The target was a PaaI family thioesterase with this sequence: MSKPIVPGFSTDQAPATAKWLGMDVVSWDREAGKLRVSFDPPRDVINFGGVVQGGFLVAMMDDAMGFNAFISLGMKNAQASIDIHTHFFRPVAYGRTEVEARIVRAGRSVAFLEAELFDKDGVMAARAVSSSKLTPIGGGSGDRKAAGA

The starting design was a 93-residue minibinder: SGLTPEEEAQAELEEFIEHFEDMIGVAEDILRASKTGDFERVDRLLDVLLNAVSSIRAALEESGVEPNEELREKDRELNRLLDELKEGRRRRQ

A model of the two together, with the target as the first chain:
């Protein structure tokens, strides 16, 4: 059996938005903090003329950036976006898209992320930069075990 | 909760110190990136950083947490880095 691209991750553990957009992992370089994913979204994402609505392109880049941070930082943090800046260079026709997500810098509590989105022909059509707060999963500050150490 | 009010305030203060440390780290990375000449990327990252700083400073003010000297030092260091980044952008325009 071939080695999984993201060890310790099952696709049924993906967030509902990523599943709905049809996200799949293409490649991951954990040391570089770089993830490539593909999307095969439902037709519900298109506007007039078969062009993907920009808000869904943002959702794809946001999902990719968030997932990259999650797996590259040890699958122990939830994140909440503070800000997402997006530039759209050209319309994206309905079809398979790919996103490359990269960690610019990740600290203990704030991460800075970026992404590039490529259309079905491999042309870069959008990019984003984002900042997010990182919060430990399941352990949050209000749920700490013994206070004494 | 299991924390006293003083322990809660200290934990919240430590969280803000971590936020400022992380923003300082990004500011330093952006300064390093500016030396390579990729100024469009630098300016995009600076815009996101400035918004994050504004959001976190507003949260600190709303929290009512009294900054200690460590947080004040981080805030001063962050300001110096932000001023340098903004000046670099102004000179390129």
């Amino acid at each position: 059996m071939s080695k999984p691209i993201v060890p310790g991750f099952s696709t049924d553990q993906a967030p509902a938005t990523a599943k709905w957009l049809g996200m799949d992992v293409v490649s991951w370089d954990r040391e570089a903090g770089k993830l490539r994913v593909s999307f095969d979204p439902p037709r519900d994402v298109i506007n007039f003329g078969g062009v993907v609505q920009g808000g869904f392109l943002v959702a794809m880049m946001d999902d990719a950036m968030g997932f990259n941070a999650f797996i590259s930082l040890g699958m122990k943090n939830a994140q909440a976006s503070i800000d997402i800046h997006t530039h759209f260079f050209r319309p994206v026709a309905y079809g398979r898209t790919e996103v490359e997500a990269r960690i610019v810098r990740a600290g203990r509590s704030v991460a800075f992320l970026e992404a590039e989105l490529f259309d079905k022909d491999g042309v870069m059509a959008a990019r984003a930069v984002s900042s997010s707060k990182l919060t430990p999963i399941g352990g949050g500050s209000g749920d700490r075990k013994a206070a004494g150490a | 909760s299991g924390l006293t009010p003083e322990e809660e305030a200290q934990a919240e203060l430590e969280e803000f110190i971590e936020h400022f440390e992380d923003m300082i780290g990004v500011a330093e990375d952006i300064l390093r990136a500016s030396k390579t000449g990729d100024f469009e990327r630098v300016d995009r990252l600076l815009d996101v950083l400035l918004n994050a700083v504004s959001s976190i400073r507003a949260a600190l003010e709303e929290s009512g947490v009294e900054p200690n000297e460590e947080l004040r030092e981080k805030d001063r260091e962050l300001n110096r880095l932000l001023d340098e980044l903004k000046e670099g952008r102004r000179r390129r325009q």

The site lay on the target's β-sheet. Target residues Val104, Phe112 and Val129 formed a hydrophobic middle, bordered by Asp83, His85, His87, Arg105, Glu114 and Arg127, with a loop from Gly107 to Ser109 at one edge. Helix 1 of the binder ran past that loop and Arg105, while helix 2 lay across the sheet. All structures and outcomes here are computed predictions, and none has been checked in the lab.

## Round 1: R44M

Binder Arg44, on helix 2, rested against target His87, Arg127 and Val129, which put two positive charges close together. With methionine in its place, predicted binding was stronger, and this became the running best.

Met44 kept those neighbours and also reached target Thr86 and Ala128, while binder Glu40 gained a hydrogen bond to target His87. A flexible, uncharged chain probably covered this patch without being repelled by Arg127.

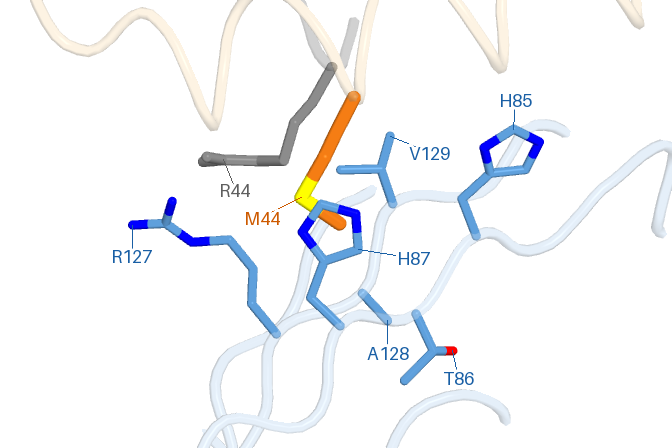
R44M, with the old side chain in gray, the new one in orange, and target residues including His87, Arg127 and Val129 in blue. The close-ups each come from a single predicted structure, whose polar contacts are dashed; the discussion ignores those that don't recur across predictions.

## Round 2: S1F

Ser1, at the binder's N-terminus, had no lasting contact with the target. Its replacement by phenylalanine scored about level with the running best and was not kept. Phe1 found no steady partner either, which likely explains the lack of effect.

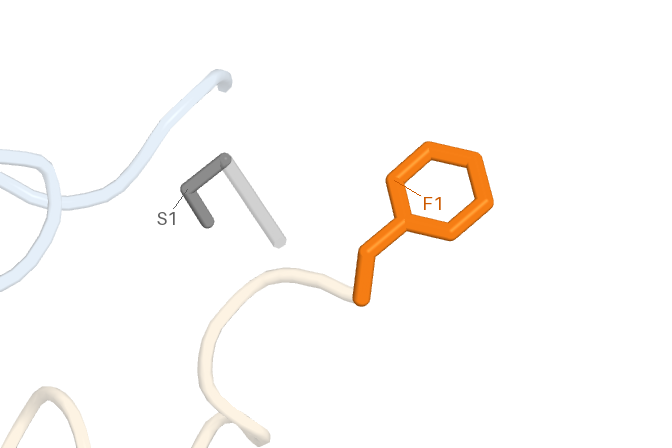
S1F, with the old binder overlaid on the new pose and no target residue near enough to draw.

## Round 3: D22S and M44R

Binder Asp22, on helix 1, touched target Gly107 and Val110 and hydrogen-bonded to Ser109 and the backbone from Arg108 to Val110. It became serine, while binder Met44, lying between target His87 and Val129, went back to arginine. The pair came out far behind in the prediction and was dropped.

The model could not place this binder reliably, so there were no new contacts to read. Arg44 presumably restored the repulsion with target Arg127, and serine may have been too small to cover the loop, but their shares could not be separated.

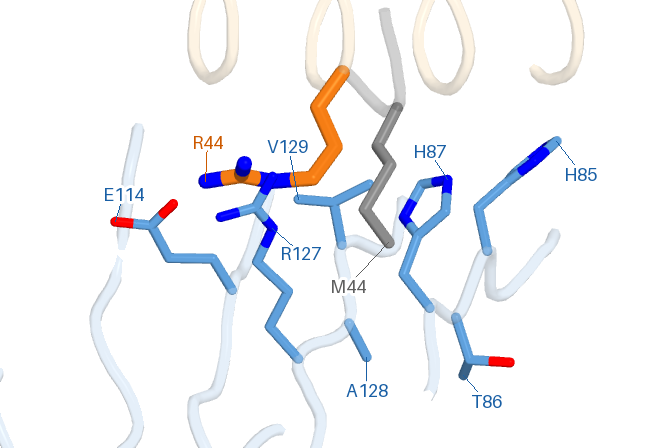
M44R, shown with target residues including His87, Glu114, Arg127 and Val129.

## Round 4: D38T and L45P

Threonine replaced Asp38, a binder loop residue salt-bridged to target Arg127, and proline replaced Leu45, which sat on helix 2 against target Val104 and Val129. By the model, this design was far less likely to bind, and the running best stood.

No dependable binding arrangement emerged. Proline lacks the backbone NH that a helix uses for hydrogen bonding, and threonine cannot form a salt bridge, so either could have contributed.

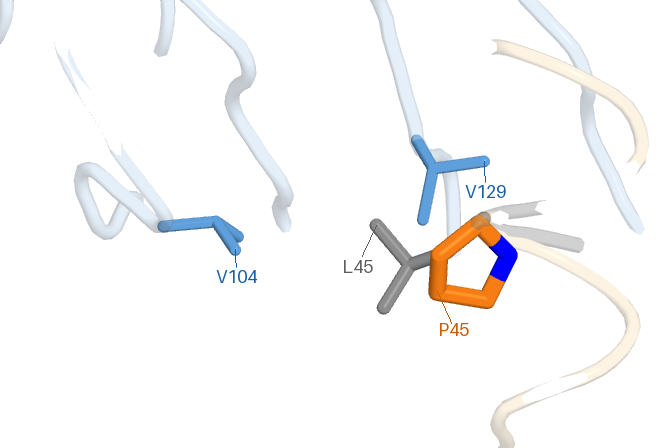
L45P beside target Val104 and Val129.

## Round 5: L45V

Binder Leu45, the neighbour of target Val104 and Val129, was next shortened to valine. Predicted binding was essentially unchanged, and leucine stayed.

Val45 still touched Val129 but no longer reached Val104. That suggested a smaller hydrophobic side chain was enough here.

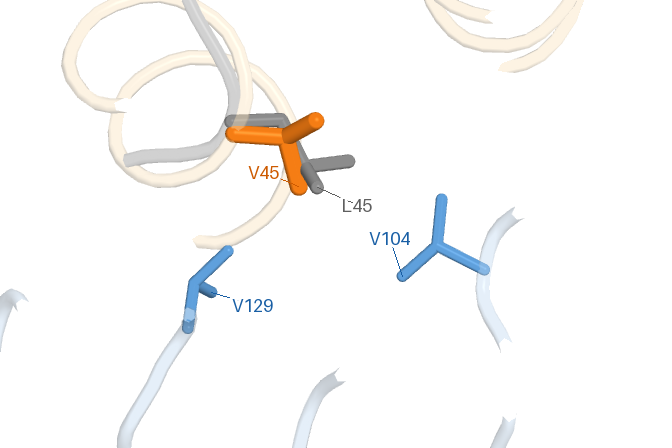
L45V beside target Val104 and Val129.

## Round 6: E21D

Glu21, on binder helix 1, formed a salt bridge with target Arg108. Aspartate, with the same charge on a shorter chain, came out neither ahead nor behind in the prediction and was not adopted.

Asp21 made no persistent target contact. The bridge was apparently worth little, as is common for charge pairs at the wet rim of an interface.

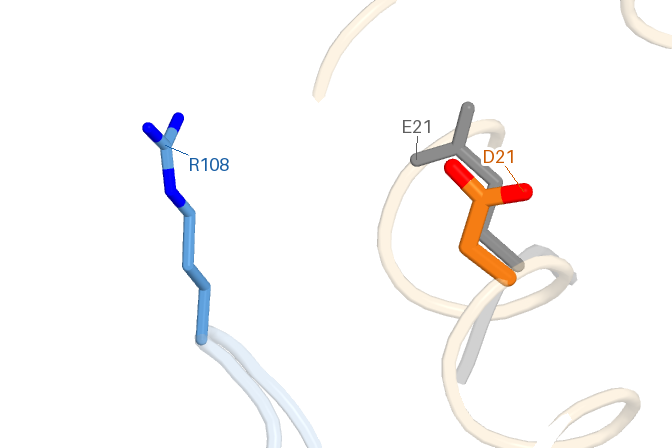
E21D and target Arg108.

## Round 7: V26F and A52H

Binder Val26, on helix 1, touched target Arg105 and Phe112, and binder Ala52, on helix 2, touched target Ile82 and Phe112. They became phenylalanine and histidine, respectively. The design scored far above the running best, and both replacements were carried forward.

Phe26 lay against target Val104 and Phe112, and His52 also met Phe112. Binder His19 and Asp22 lost hydrogen bonds to target Ser109, and binder Leu45 lost contact with Val104. Surrounding Phe112 with rings from both helices plausibly outweighed those losses, though neither replacement was tested alone.

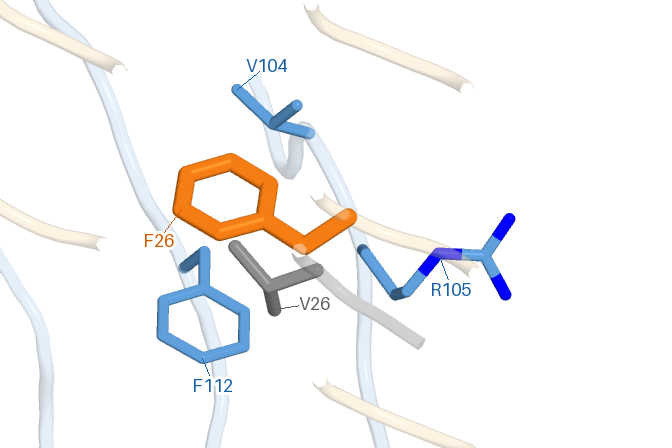
V26F with target Val104, Arg105 and Phe112.

## Round 8: E8M and H52K

Methionine replaced Glu8, a helix 1 residue with no regular target partner, and lysine replaced His52, which leaned on target Phe112. Predicted binding was weaker, so neither was kept.

Met8 stayed out of the interface, and Lys52 still touched Phe112. A flexible, charged chain may suit that aromatic surface less well than a flat ring, although an effect of Met8 could not be excluded.

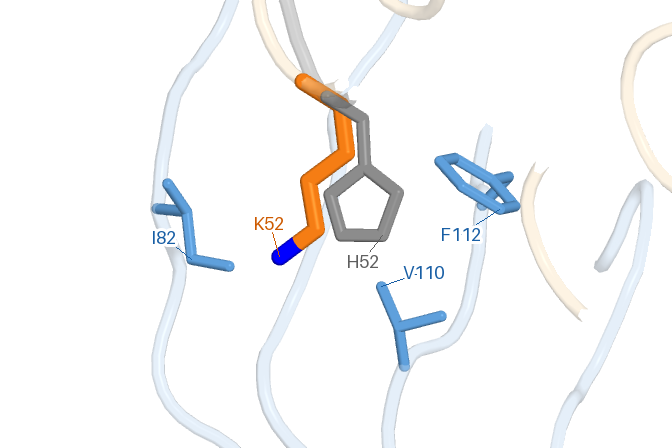
H52K with target Ile82, Val110 and Phe112.

## Round 9: E18P

Binder Glu18, on helix 1, lay along target Arg108 and formed a salt bridge with it. Proline at this position scored below the running best and was discarded.

Pro18 still touched Arg108, and binder Asp22 gained a hydrogen bond to that residue's backbone, but the salt bridge was gone. The cost may have come from the missing charge, from strain in the helix, or both.

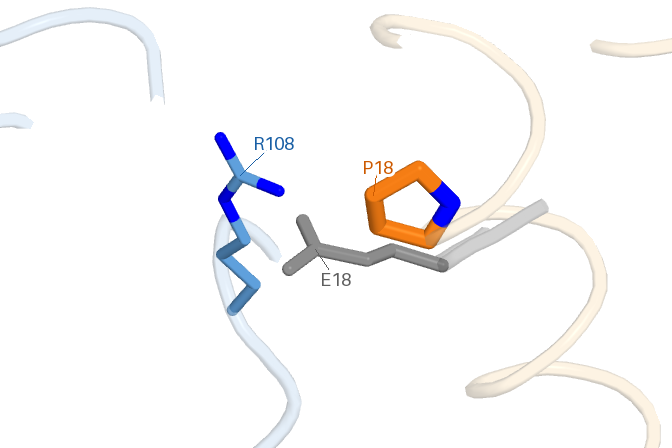
E18P and target Arg108.

## Round 10: M44F

Binder Met44 covered target Thr86, His87 and the stretch from Arg127 to Val129. Replacing it with phenylalanine made the design much less likely to bind, by the model, and methionine remained.

The placement of the binder was too uncertain to give contacts. One reasonable reading is that a broad, rigid ring could not fit where methionine could bend, so being hydrophobic was not enough.

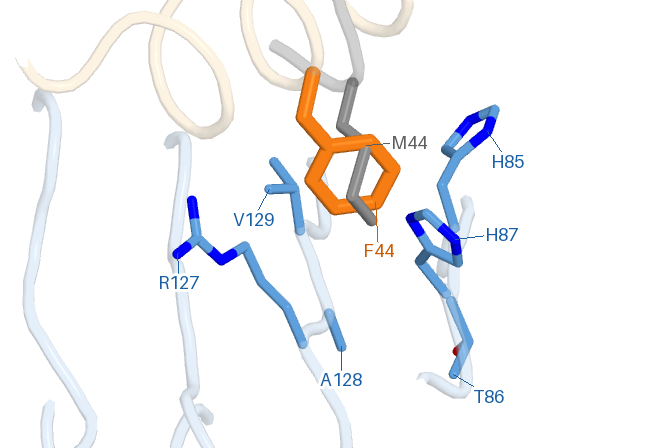
M44F with target His85 to His87 and Arg127 to Val129.

## Round 11: D29N

Asp29, on binder helix 1, touched target Val104 and paired with the charge of target Arg105. It was replaced by asparagine, which is similar in shape but neutral. Predicted binding was much weaker, and the running best kept its aspartate.

Asn29 hydrogen-bonded to the backbone of Val104, but the salt bridge disappeared, as did a hydrogen bond from the backbone of binder Gly25 to Arg105. New contacts from binder Phe26 to Arg105 and binder Leu45 to Val104 did not make up for it. So conservative a replacement pointed to the negative charge as the important feature.

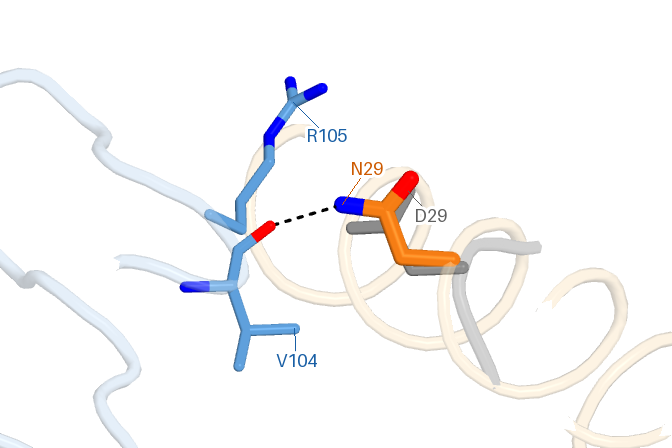
D29N beside target Val104 and Arg105.

## Round 12: S55R and A59S

Ser55 and Ala59 lay further along binder helix 2, neither in steady contact with the target. They became arginine and serine, respectively. This design came out ahead in the prediction and took over as the running best.

Arg55 lay against target Ile82, formed a salt bridge with Asp83 and hydrogen-bonded to Ser131. Ser59 touched target Ala147, near the C-terminus, and binder Asp38 came near the like charge of target Glu116. The long arginine's reach to an acidic partner was a plausible source of the gain, but only the pair was tested.

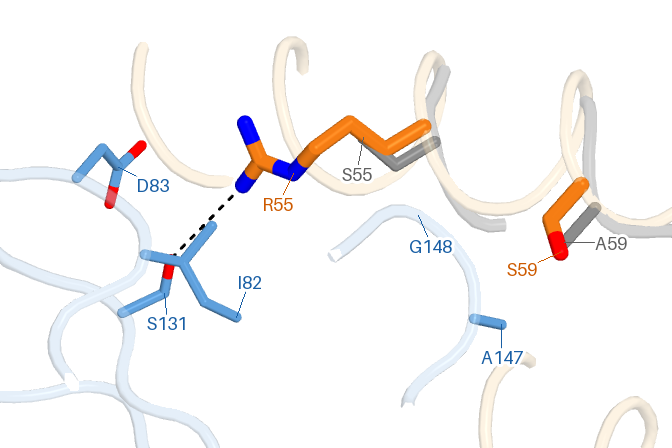
S55R and A59S with target Ile82, Asp83, Ser131, Ala147 and Gly148.

## Round 13: D29P and R41K

Proline replaced binder Asp29, the partner of target Val104 and Arg105. Lysine replaced Arg41 on helix 2, which bridged to target Glu114, rested on Arg127 and sat near the positive Arg102. The result scored far below the running best and was set aside.

The binder shifted on the target. Pro29 touched Val104 without bridging to Arg105, while Lys41 kept the Glu114 bridge and lay near the like charge of Arg127. At the target loop, binder Glu21 took over from Glu18 in pairing with Arg108. Losing the charge at position 29 probably hurt, as in round 11, though a distorted helix or the lysine could have added to it.

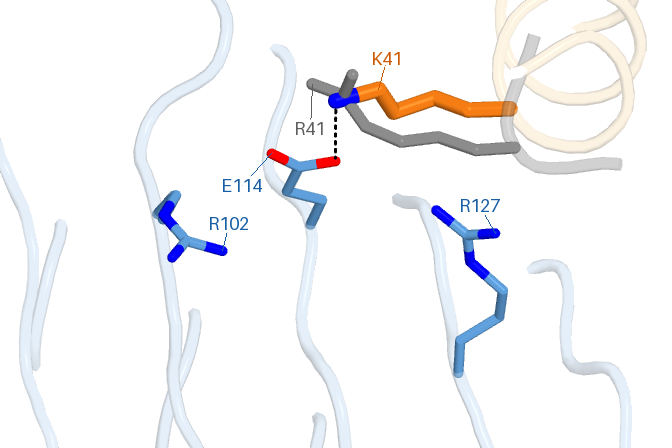
R41K with target Arg102, Glu114 and Arg127.

## Round 14: D22I and L45P

In the running best, binder Asp22 now touched only target Val110, and binder Leu45 only target Val129. They became isoleucine and proline, respectively. By the model, the design was less likely to bind, and it was not retained.

Ile22 spread over target Gly107, Val110 and Phe112, and Pro45 still met Val129. Salt bridges from binder Glu18 to target Arg108 and binder Asp38 to target Arg127 were lost. Proline within helix 2 was the natural suspect, but the pairing left isoleucine's own effect unknown.

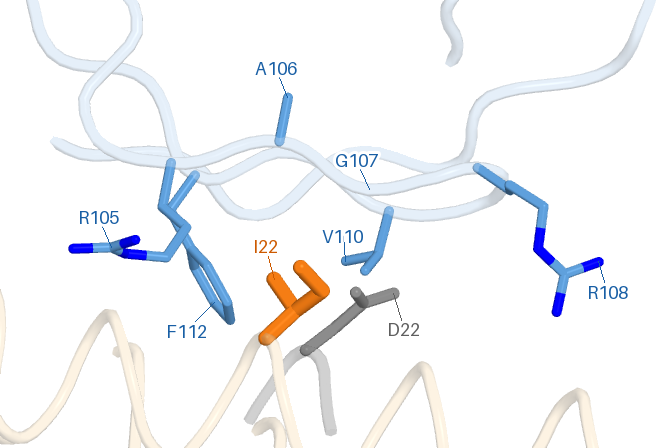
D22I with target residues including Gly107, Val110 and Phe112.

## Round 15: D22S and F26S

Serine replaced both binder Asp22, next to target Val110, and binder Phe26, which covered target Val104 and Phe112. Predicted binding was far weaker, leaving the running best unchanged.

Ser22 only grazed target Arg105 and Gly107, and Ser26 reached Phe112 but not Val104. Binder Leu45 and Leu49 picked up contacts with Val104 and Phe112, respectively, while binder Glu18 lost its bridge to target Arg108. Together, the small polar side chains probably left helix 1 with too little surface to bury against the sheet.

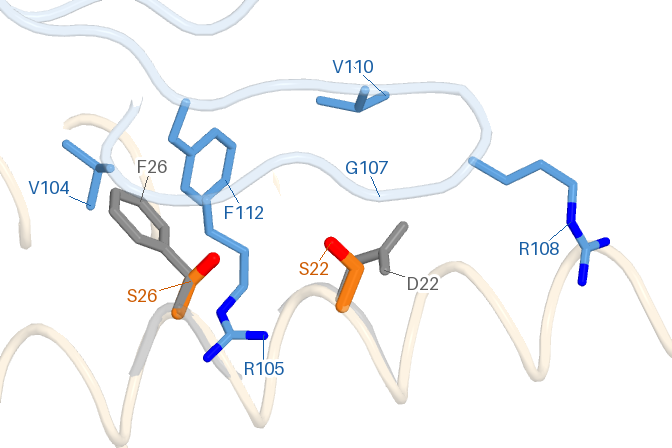
D22S and F26S with target residues including Val104, Arg105, Gly107, Val110 and Phe112.

## Round 16: M44N

Binder Met44, still spanning the target strands that carry His87 and Val129, was changed to asparagine. The design fell far behind in the prediction, so methionine stayed.

Asn44 hydrogen-bonded to the backbone of target His85 and touched His85, His87 and Val129, but gave up Thr86, Arg127 and Ala128. Taken with the arginine and phenylalanine results, this suggested that the position needed length, flexibility and nonpolar character together.

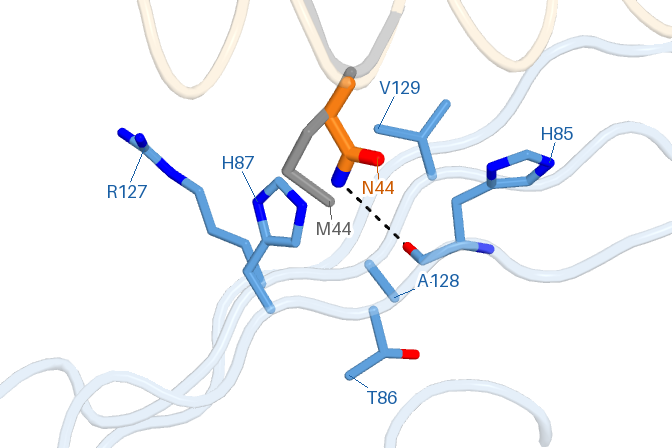
M44N with target His85 to His87 and Arg127 to Val129.

## Round 17: D22V

Binder Asp22, in contact with target Val110, was replaced on its own by valine. The design scored above the running best and was kept.

Val22 settled against target Arg105 and Gly107, and binder Met44 gained contact with target His85. Binder Glu18 lost its salt bridge to target Arg108, and binder Asp38 no longer sat near the like charge of target Glu116. Since Asp22 had already lost its early hydrogen bonds to the loop, a compact nonpolar residue was probably easier to bury there than an unpaired carboxylate.

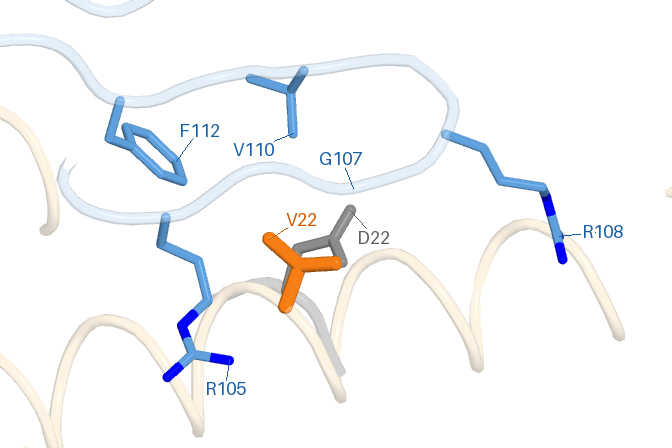
D22V with target Arg105, Gly107, Arg108, Val110 and Phe112.

## The final design and what the target wants

The best design overall was the one from round 17: SGLTPEEEAQAELEEFIEHFEVMIGFAEDILRASKTGDFERVDMLLDVLLNHVSRIRASLEESGVEPNEELREKDRELNRLLDELKEGRRRRQ

It carried D22V, V26F, R44M, A52H, S55R and A59S. Its predicted binding was far stronger than that of the starting design, and its interface was modelled with confidence.

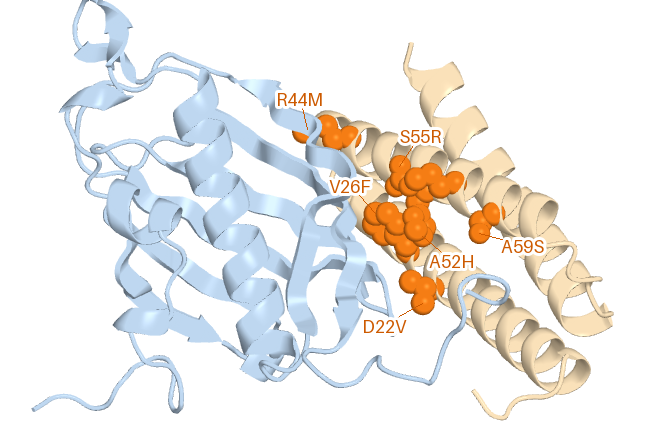
The final complex, with the target in pale blue, the binder in pale orange, and the side chains that differ from the start as orange spheres.

The predictions favored a largely nonpolar centre on the sheet. That meant rings at binder positions 26 and 52 around target Phe112, which arrived as a pair, and a compact hydrophobic residue at 22 beside target Gly107. At 44, flexible methionine did better than arginine and much better than phenylalanine or asparagine. Position 45 accepted leucine or valine over target Val129, and binder Val48 sat centrally but was never varied.

Around that centre, the predictions favored complementary charges. The clearest case was an acid at binder position 29 facing target Arg105. Arginine at 55, reaching target Asp83, was favored together with Ser59. Binder Asp38 and Glu40 paired with target Arg127, and binder Arg41 with target Glu114, though their individual value was not isolated. The replacements at binder positions 1 and 21 made little difference.

By the model, the things to avoid were neutralizing position 29, putting a positive, bulky aromatic or short polar residue at 44, and shrinking 22 and 26 to serine together. Every design with a proline introduced into an interface helix also came out behind, although only E18P tested one alone.